Side-chain recognition between a nanobody and a copper-binding protein

The target is a copper-binding protein, of which the sequence shown may represent a single domain.

Target sequence: MKLRYSFCVSLLVCLLASQWVAADDITRRATRLEPLELNAADGFSIKRYELEAGVYYRWRIQSDGLEEYKLLAPDFFRESWIDQVVVEGLEVKPMGLHAVEFDRSGQMDVWFVTIRPGTYPFYIEGLERQGFSGEFVVK

The binder is a nanobody, numbered sequentially along its chain rather than by an antibody convention.

Starting nanobody: QVQLQESGGGLVQPGGSLRLSCAASGDISNVILRGWYRQSPGKQRELVATIVGEDTIYHVYSVKGRFTISRENAKNAWYLQMNSLKPEDTGVYYCHALDYDNRQSWGQGTQVTVSS

This is the structural model for those sequences.
């Protein structure tokens, strides 16, 4: 219970020094990347992620459903450890990742640890020139 | 929280070998990455080798074939076997752990000196 509409008033005590309290996933606290939006008109919402090696990330990818999107990042996936892919609350624990594909609107979360520094492209197969080309920079 | 302690550093001639040990204690149930970093004078700390997840192993290319990382689950320990040591391997070696909550733990470091 924290102040919701008043940014100045602090006399109502909400117990959320831990507000974000038991509401967070207490088992996994990866660094959340800004979500990647796949938009048929605009391409990728983000074309560059700057990452640190040896850090646990969650990469949220969201499709507008207006194209079929096959997202590839083969060098990045090879040089990172893929912990899981989450789709509609279901967790897939892969031994590796080649691609993720959206045939409709939806969301996938890719949880990974960056391992080796480098610059790694990510892109939509066949739509690279339509704004669907970007890169991870891992330092 | 995880606490890490290195051992096994020292002075060795070129071509020699050392075995570094990292002992982990505390809350180790959530560790995802068990690794070794090194720092040469005047340089940034760099990854040497890591074990991630159950058994996935990565080495940096400059040590591949010469260094081997391993772990011993019963002792909550991991090791860096360093063979064919070169002067450029000189530095402070740190063991490192990352957990699923993105908390990092570092040892205090152990000096490795490769000198004739």
């Amino acid at each position: 219970m924290k102040l919701r509409y008043s940014f100045c008033v602090s006399l109502l005590v909400c117990l959320l020094a831990s507000q974000w309290v038991a509401a967070d996933d207490i088992t996994r606290r990866a660094t959340r990347l800004e979500p990647l939006e796949l938009n048929a008109a605009d391409g990728f919402s983000i074309k560059r992620y700057e990452l640190e090696a040896g850090v646990y990330y969650r990469w949220r990818i969201q499709s507008d459903g207006l194209e079929e999107y096959k997202l590839l990042a083969p060098d990045f996936f090879r040089e990172s450890w893929i912990d899981q892919v989450v789709v509609e609350g279901l967790e897939v624990k892969p031994m590796g990742l080649h691609a993720v594909e959206f045939d409709r609107s939806g969301q996938m979360d890719v949880w990974f640890v960056t391992i080796r520094p480098g610059t790694y492209p990510f892109y939509i197969e066949g739509l690279e020139r339509q704004g669907f080309s970007g890169e991870f920079v891992v330092k | 929280q995880v606490q890490l302690q290195e051992s096994g550093g020292g002075l060795v001639q070129p071509g020699g070998s050392l075995r570094l040990s990292c002992a982990a204690s505390g809350d180790i149930s959530n560790v995802i990455l068990r690794g070794w970093y090194r720092q040469s004078p005047g340089k940034q700390r760099e990854l040497v080798a890591t074990i991630v997840g159950e058994d996935t192993i990565y080495h940096v290319y400059s040590v591949k074939g010469r260094f081997t990382i391993s772990r011993e689950n019963a002792k909550n320990a991991w090791y860096l076997q360093m063979n064919s040591l070169k002067p450029e391997d000189t530095g402070v070696y740190y063991c490192h752990a990352l957990d699923y909550d993105n908390r990092q733990s570092w040892g205090q470091g152990t000096q490795v000196t490769v000198s004739s």

The site on the target includes a loop from I26 to T31, which carries R28 and R29, and another from G54 to Y56. It also takes in the stretch from R78 to D83, including W81, along with K93 and the segment from V113 to P117. The nanobody approaches with all three of its binding loops, CDR1, CDR2 and CDR3. Every structure and outcome described here is computed, and none is measured. Each variant is built on the current lead, initially the starting nanobody, and compared with it.

1. Once H59S/D101E is introduced, the nanobody is predicted to become a much tighter binder. In CDR3, D101 only rests against target R29, whereas E101 forms a salt bridge with it and also reaches target T27. The extra methylene plausibly brings the carboxylate within pairing distance. In CDR2, S59 keeps the hydrogen bond that H59 makes to target R116, as befits a backbone interaction. Binder L33 gains contact with target G54, while binder T56 loses its hold on target W81. The salt bridge is an attractive explanation, but the edits are not tested apart. Both are carried forward.

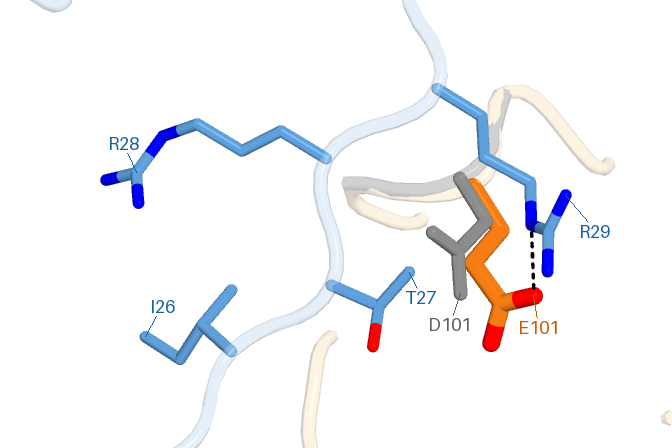
D101E beside target I26, T27, R28 and R29, with the old side chain in gray, the new one in orange and target residues in blue. The close-ups each come from a single predicted structure, whose polar contacts are dashed; only those that persist from model to model count as bonds in the text.

2. In silico, Y58M/L98M should sharply lower affinity for the target. Y58 in CDR2 lies against target E79 and I115 and hydrogen-bonds to the backbone of target S80. Methionine keeps the contacts but loses the bond. In CDR3, M98 trades leucine's contact with target V113 for target G54 and Y56. The binder also loses the E101 salt bridge and the bond from N102 to the backbone of target R29, which suggests a disturbance extending beyond the edited positions. Neither edit is kept.

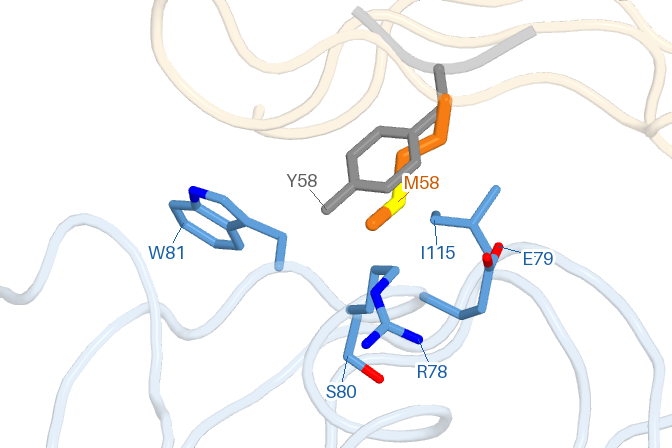
Y58M with target R78, E79, S80, W81 and I115.

3. With G53R/Y100V introduced, predicted affinity falls steeply. Y100 in CDR3 lies against target I26, R28 and Y56, and its backbone bonds to that of target R29. Valine is probably too short to span this surface. In CDR2, a bulky cation replaces a glycine that only grazes target W81. The variant cannot be placed reliably on the target, so its new contacts are unknown. The current lead stands.

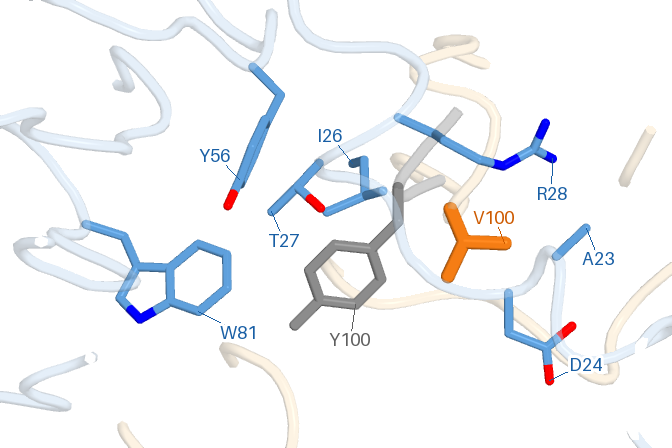
Y100V with target A23, D24, I26, T27, R28, Y56 and W81.

4. Following T50S/Y100R, the target is expected to be bound far less well than by the current lead. T50 in CDR2 just brushes target I115, and the smaller serine makes no stable contact. R100 hydrogen-bonds to target Y56 and forms a salt bridge with target D83, but sits near the like charge of target K93. It gives up tyrosine's contacts with target I26 and R28 and the backbone bond to target R29, to which binder N102 also loses its bond. In this variant, the new ion pair apparently fails to offset a looser grip on that loop. Both edits are dropped.

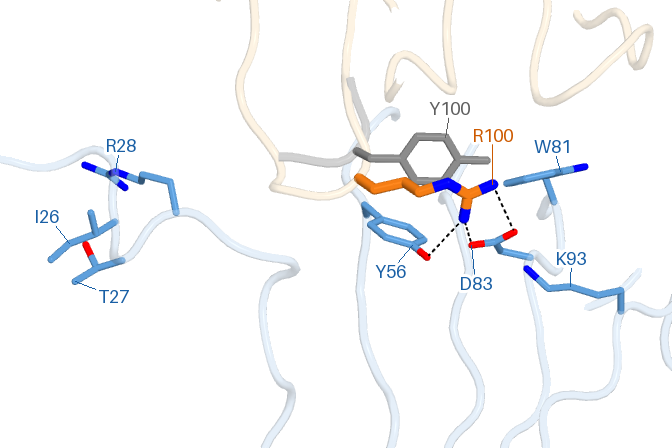
Y100R with target I26, T27, R28, Y56, W81, D83 and K93.

5. Once I32K/Y100R/E101K is introduced, the nanobody is modelled as a much weaker binder. I32 in CDR1 sits against target Y56, W81 and V113, a hydrophobic setting ill suited to lysine. K101 replaces the acidic partner of target R29 with a like charge, and R100 adds further positive charge near the same basic loop. Repulsion and the cost of burying charge are plausible causes, though no dependable complex emerges to confirm them. The current lead is unchanged.

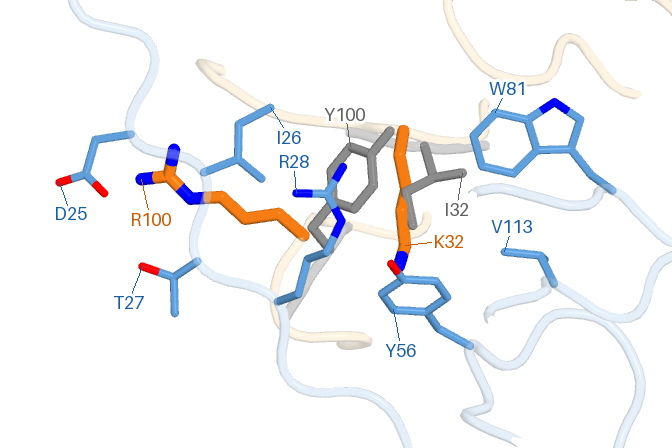
Y100R and I32K, laid onto the earlier design's pose, with target D25, I26, T27, R28, Y56, W81 and V113.

6. In silico, E101W/N102G should greatly reduce affinity. N102 in CDR3 hydrogen-bonds to target T31 and to the backbone of target R29 and Y56, tying two target loops together. Glycine has no side chain to do this and may make CDR3 more mobile. Tryptophan, meanwhile, cannot reproduce the salt bridge of E101. The binding geometry is too uncertain to show which loss matters more, and neither edit is retained.

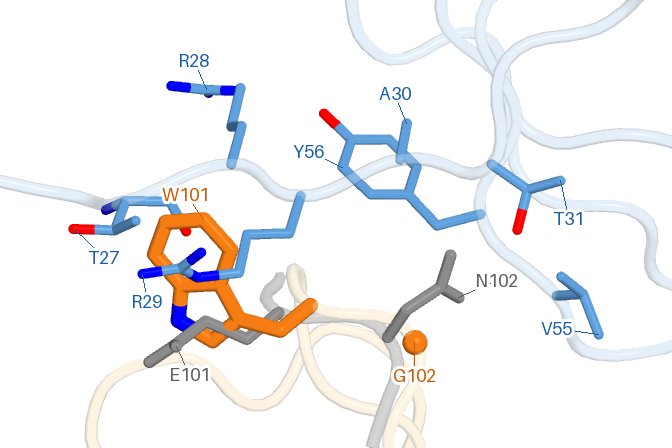
N102G and E101W, laid onto the earlier design's pose, with target T27, R28, R29, A30, T31, V55 and Y56.

7. With L33E/S59Y introduced, computed affinity drops markedly. L33 in CDR1 contacts target G54 and V113, where a carboxylate would probably shed water without finding a compensating charge. S59 binds target R116 through its backbone, so tyrosine adds bulk with no obvious benefit. These remain inferences, because the variant has no trustworthy placement. It is set aside.

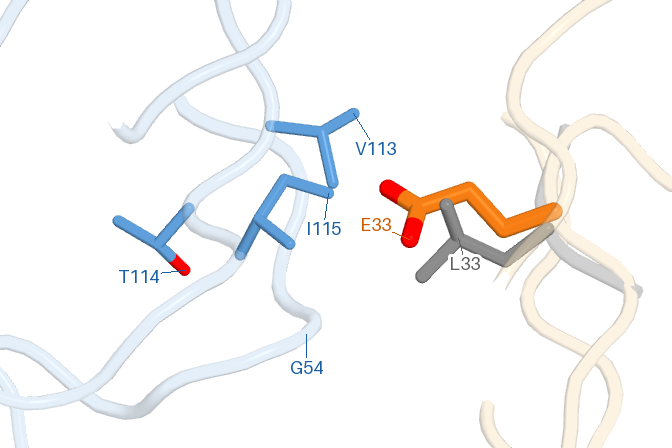
L33E, laid onto the earlier design's pose, with target G54, V113, T114 and I115.

8. Following Y58N/S59I/Y100L, the target is predicted to be held far more weakly. Two interface tyrosines go at once: Y58, beside target E79, S80 and I115, and Y100, beside target I26, R28 and Y56. Asparagine and leucine are shorter and offer less surface, while the branched I59 may constrain the backbone that meets target R116. No convincing complex is obtained, and the current lead stays.

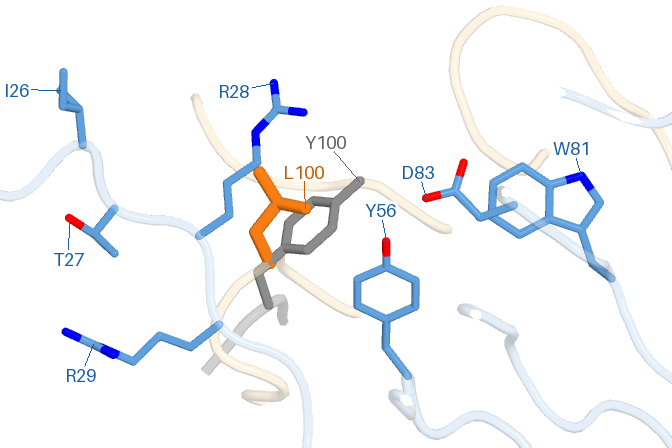
Y100L with target I26, T27, R28, R29, Y56, W81 and D83.

9. Once V52A/T56M/E101Y is introduced, the nanobody is predicted to become a tighter binder. In CDR2, A52 still contacts target W81 despite its smaller size, and M56 settles against the indole that threonine only skims. Binder Y58 also gains contact with target S80 and W81. Y101 gives up the salt bridge but lies along target T27, R28 and R29, as an aromatic ring can against arginine side chains. Broader coverage of W81 and the basic loop may outweigh both the lost ion pair and the contacts shed by binder I32, L33 and L98. All three edits pass together into the current lead.

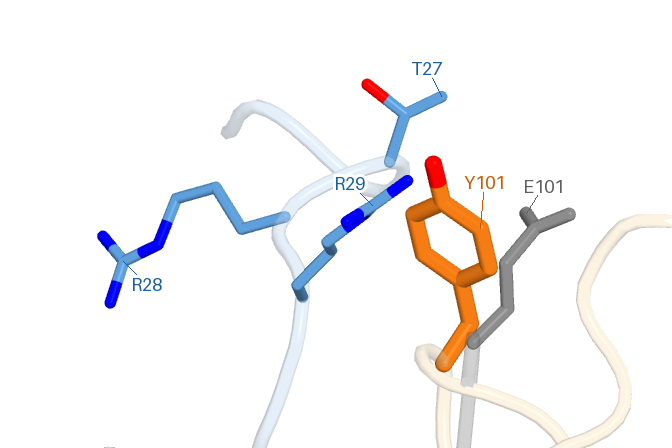
E101Y with target T27, R28 and R29.

10. In silico, G53L/Y58I/Y101L should lower affinity substantially. L53 gains contact with target W81, but I58 loses that contact and the hydrogen bond to target S80, lying against target E79, I115 and R116 instead. L101 no longer reaches target R28, and binder I32 parts from target Y56. New contacts elsewhere, including a hydrogen bond from binder E54 to target W81, seem not to replace what the two tyrosines provide. The edits are discarded.

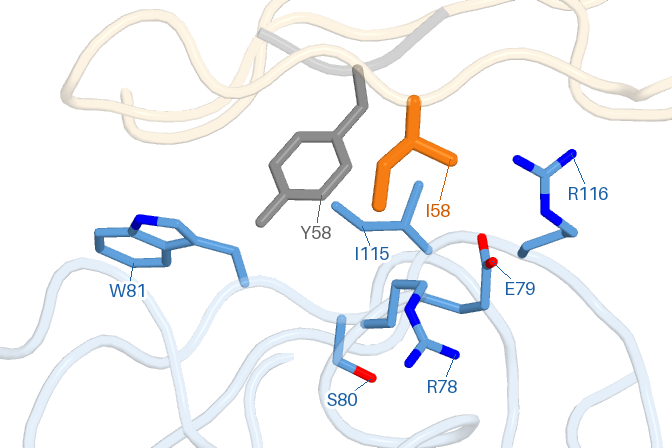
Y58I with target R78, E79, S80, W81, I115 and R116.

11. With I32F/S59H/N102G introduced, modelled affinity falls a long way. Phenylalanine may be too large for the place of I32 against target Y56 and W81. H59 restores the starting residue, and glycine again removes the side chain that hydrogen-bonds to target T31 and Y56. The pose is unreliable, and although N102G is shared with variant 6, other edits accompany it both times. Nothing is carried forward.

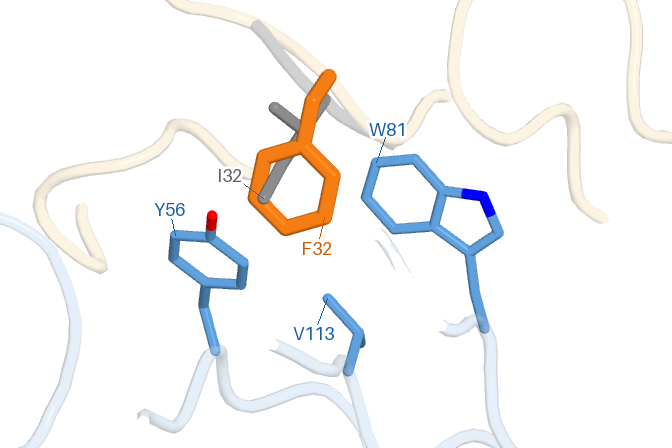
I32F, laid onto the earlier design's pose, with target Y56, W81 and V113.

12. Following L98H/Y100R, the target is expected to be bound better than by the current lead. H98 exchanges a hydrophobic contact with target V113 for a hydrogen bond to the backbone of target G54. R100 pairs with target D83 and, despite the nearby positive charges of target R29 and K93, preserves what Y100 does in the current lead: contact with target R29 and Y56 and a backbone bond to target A30. Binder N30 gains a hydrogen bond to target R29, although binder Y58 loses its bond to target S80. Unlike in variant 4, arginine adds its salt bridge without releasing the loop backbone, which suggests that its value depends on the surrounding residues. Both edits join the current lead.

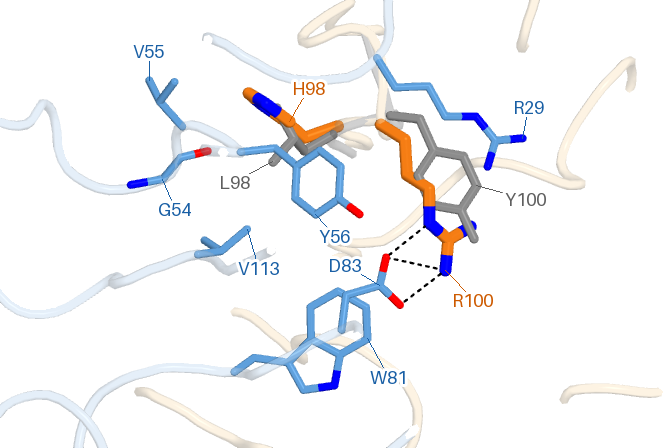
Y100R and L98H with target R29, G54, V55, Y56, W81, D83 and V113.

13. Once T50N/G53P is introduced, the nanobody is predicted to become a weaker binder. T50 now rests against target I115, which the more polar asparagine hardly reaches. P53 gains contact with target W81, but binder A52 loses it, perhaps because proline reshapes CDR2. Binder L33 leaves target V113 as binder I32 meets it. These exchanges explain the decline only in part, and the current lead is retained.

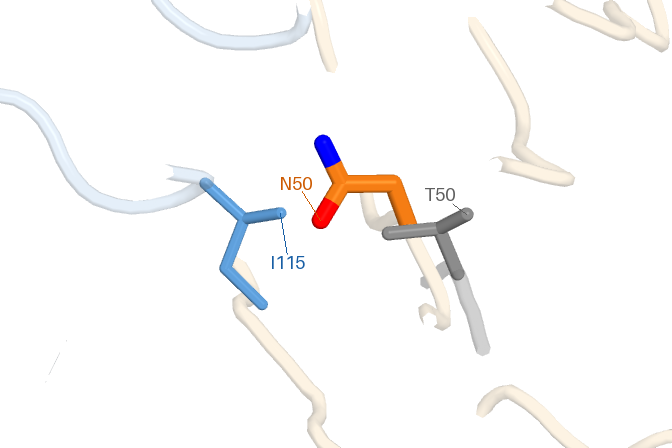
T50N beside target I115.

14. In silico, G53I/M56V/Y101Q should weaken binding considerably. M56 spans target E79, S80 and W81, a reach that valine lacks. Glutamine could still hydrogen-bond to target R29, as Y101 now does, but has no ring to lay along the loop. Isoleucine may strain CDR2 where glycine allows freedom. With no credible complex to separate these possibilities, all three edits are left behind.

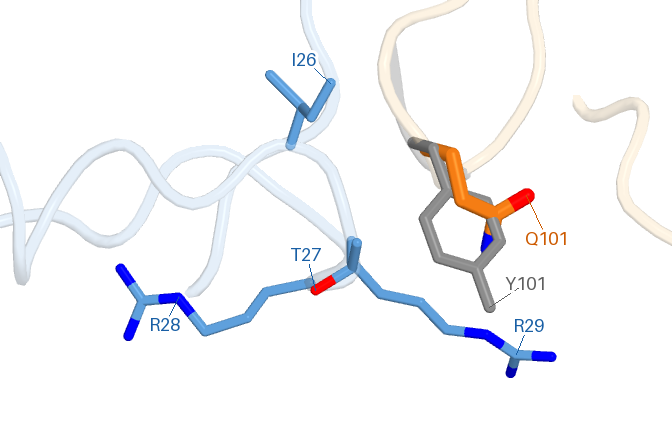
Y101Q, laid onto the earlier design's pose, with target I26, T27, R28 and R29.

15. With T50Q/R100L introduced, predicted affinity declines sharply. Leucine relieves the proximity of like charges at position 100, but cannot form the salt bridge with target D83. Glutamine puts a longer, polar side chain where T50 meets the hydrophobic target I115. Either could contribute, and the variant's position on the target is unresolved. The current lead remains.

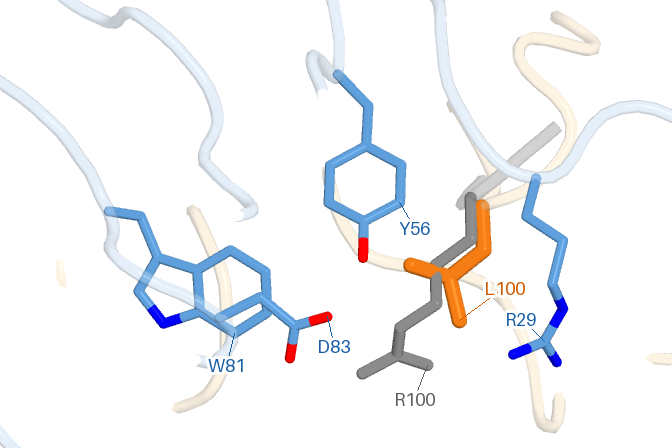
R100L with target R29, Y56, W81 and D83.

16. Following L33N/M56T, the target is expected to be bound much more poorly. L33 covers target G54, V113 and I115, a largely nonpolar patch that offers little to an amide. T56 restores the short starting residue, probably at the cost of methionine's reach across target E79, S80 and W81. The model gives no secure arrangement of the partners, and neither edit is adopted.

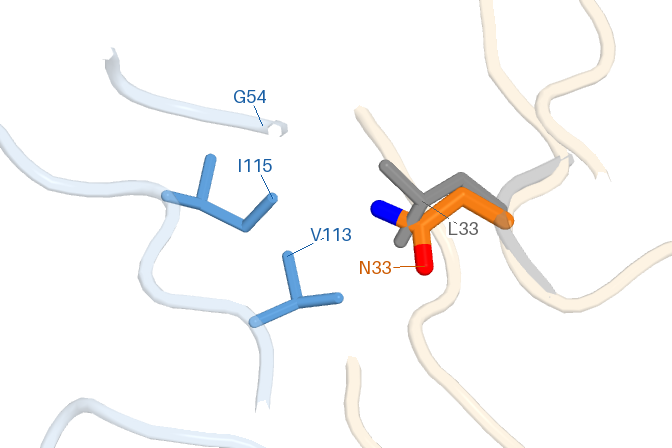
L33N, laid onto the earlier design's pose, with target G54, V113 and I115.

The best design overall is variant 12, which differs from the start by V52A/T56M/H59S/L98H/Y100R/D101Y. It is predicted to bind far better than the starting nanobody, and its interface is modelled with confidence.

Final nanobody: QVQLQESGGGLVQPGGSLRLSCAASGDISNVILRGWYRQSPGKQRELVATIAGEDMIYSVYSVKGRFTISRENAKNAWYLQMNSLKPEDTGVYYCHAHDRYNRQSWGQGTQVTVSS

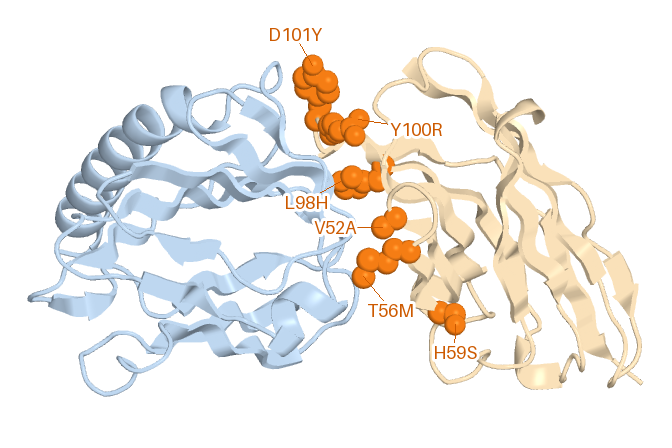
The whole final complex, with the target in pale blue, the binder in pale orange and the side chains that differ from the start as orange spheres.

Because every variant combines edits, the predictions favor a pattern rather than any single substitution. On the hydrophobic surface formed by target Y56, W81, V113 and I115, they favor aliphatic side chains at binder positions 32 and 33, threonine at 50, and a small residue at 52 combined with a long, flexible methionine at 56. Tyrosine is preferred at 58, even though its hydrogen bond to target S80 proves dispensable, and serine accompanies the improved designs at 59.

In CDR3, the predictions favor tyrosine at 101 along the target's arginine-bearing loop, with glutamate serving in an earlier lead, and asparagine at 102 to bond with target T31 and Y56. Position 100 suits a side chain with reach: tyrosine, or arginine directed at target D83 when accompanied by H98 and with the backbone bond to the loop intact.

The predictions disfavor variants that place charged residues at binder positions 32 or 33, phenylalanine at 32, asparagine at 33, or lysine at 101 facing target R29. They likewise disfavor those that replace T50, G53 or Y58, shorten M56, put valine or leucine at 100, or strip the side chain from N102.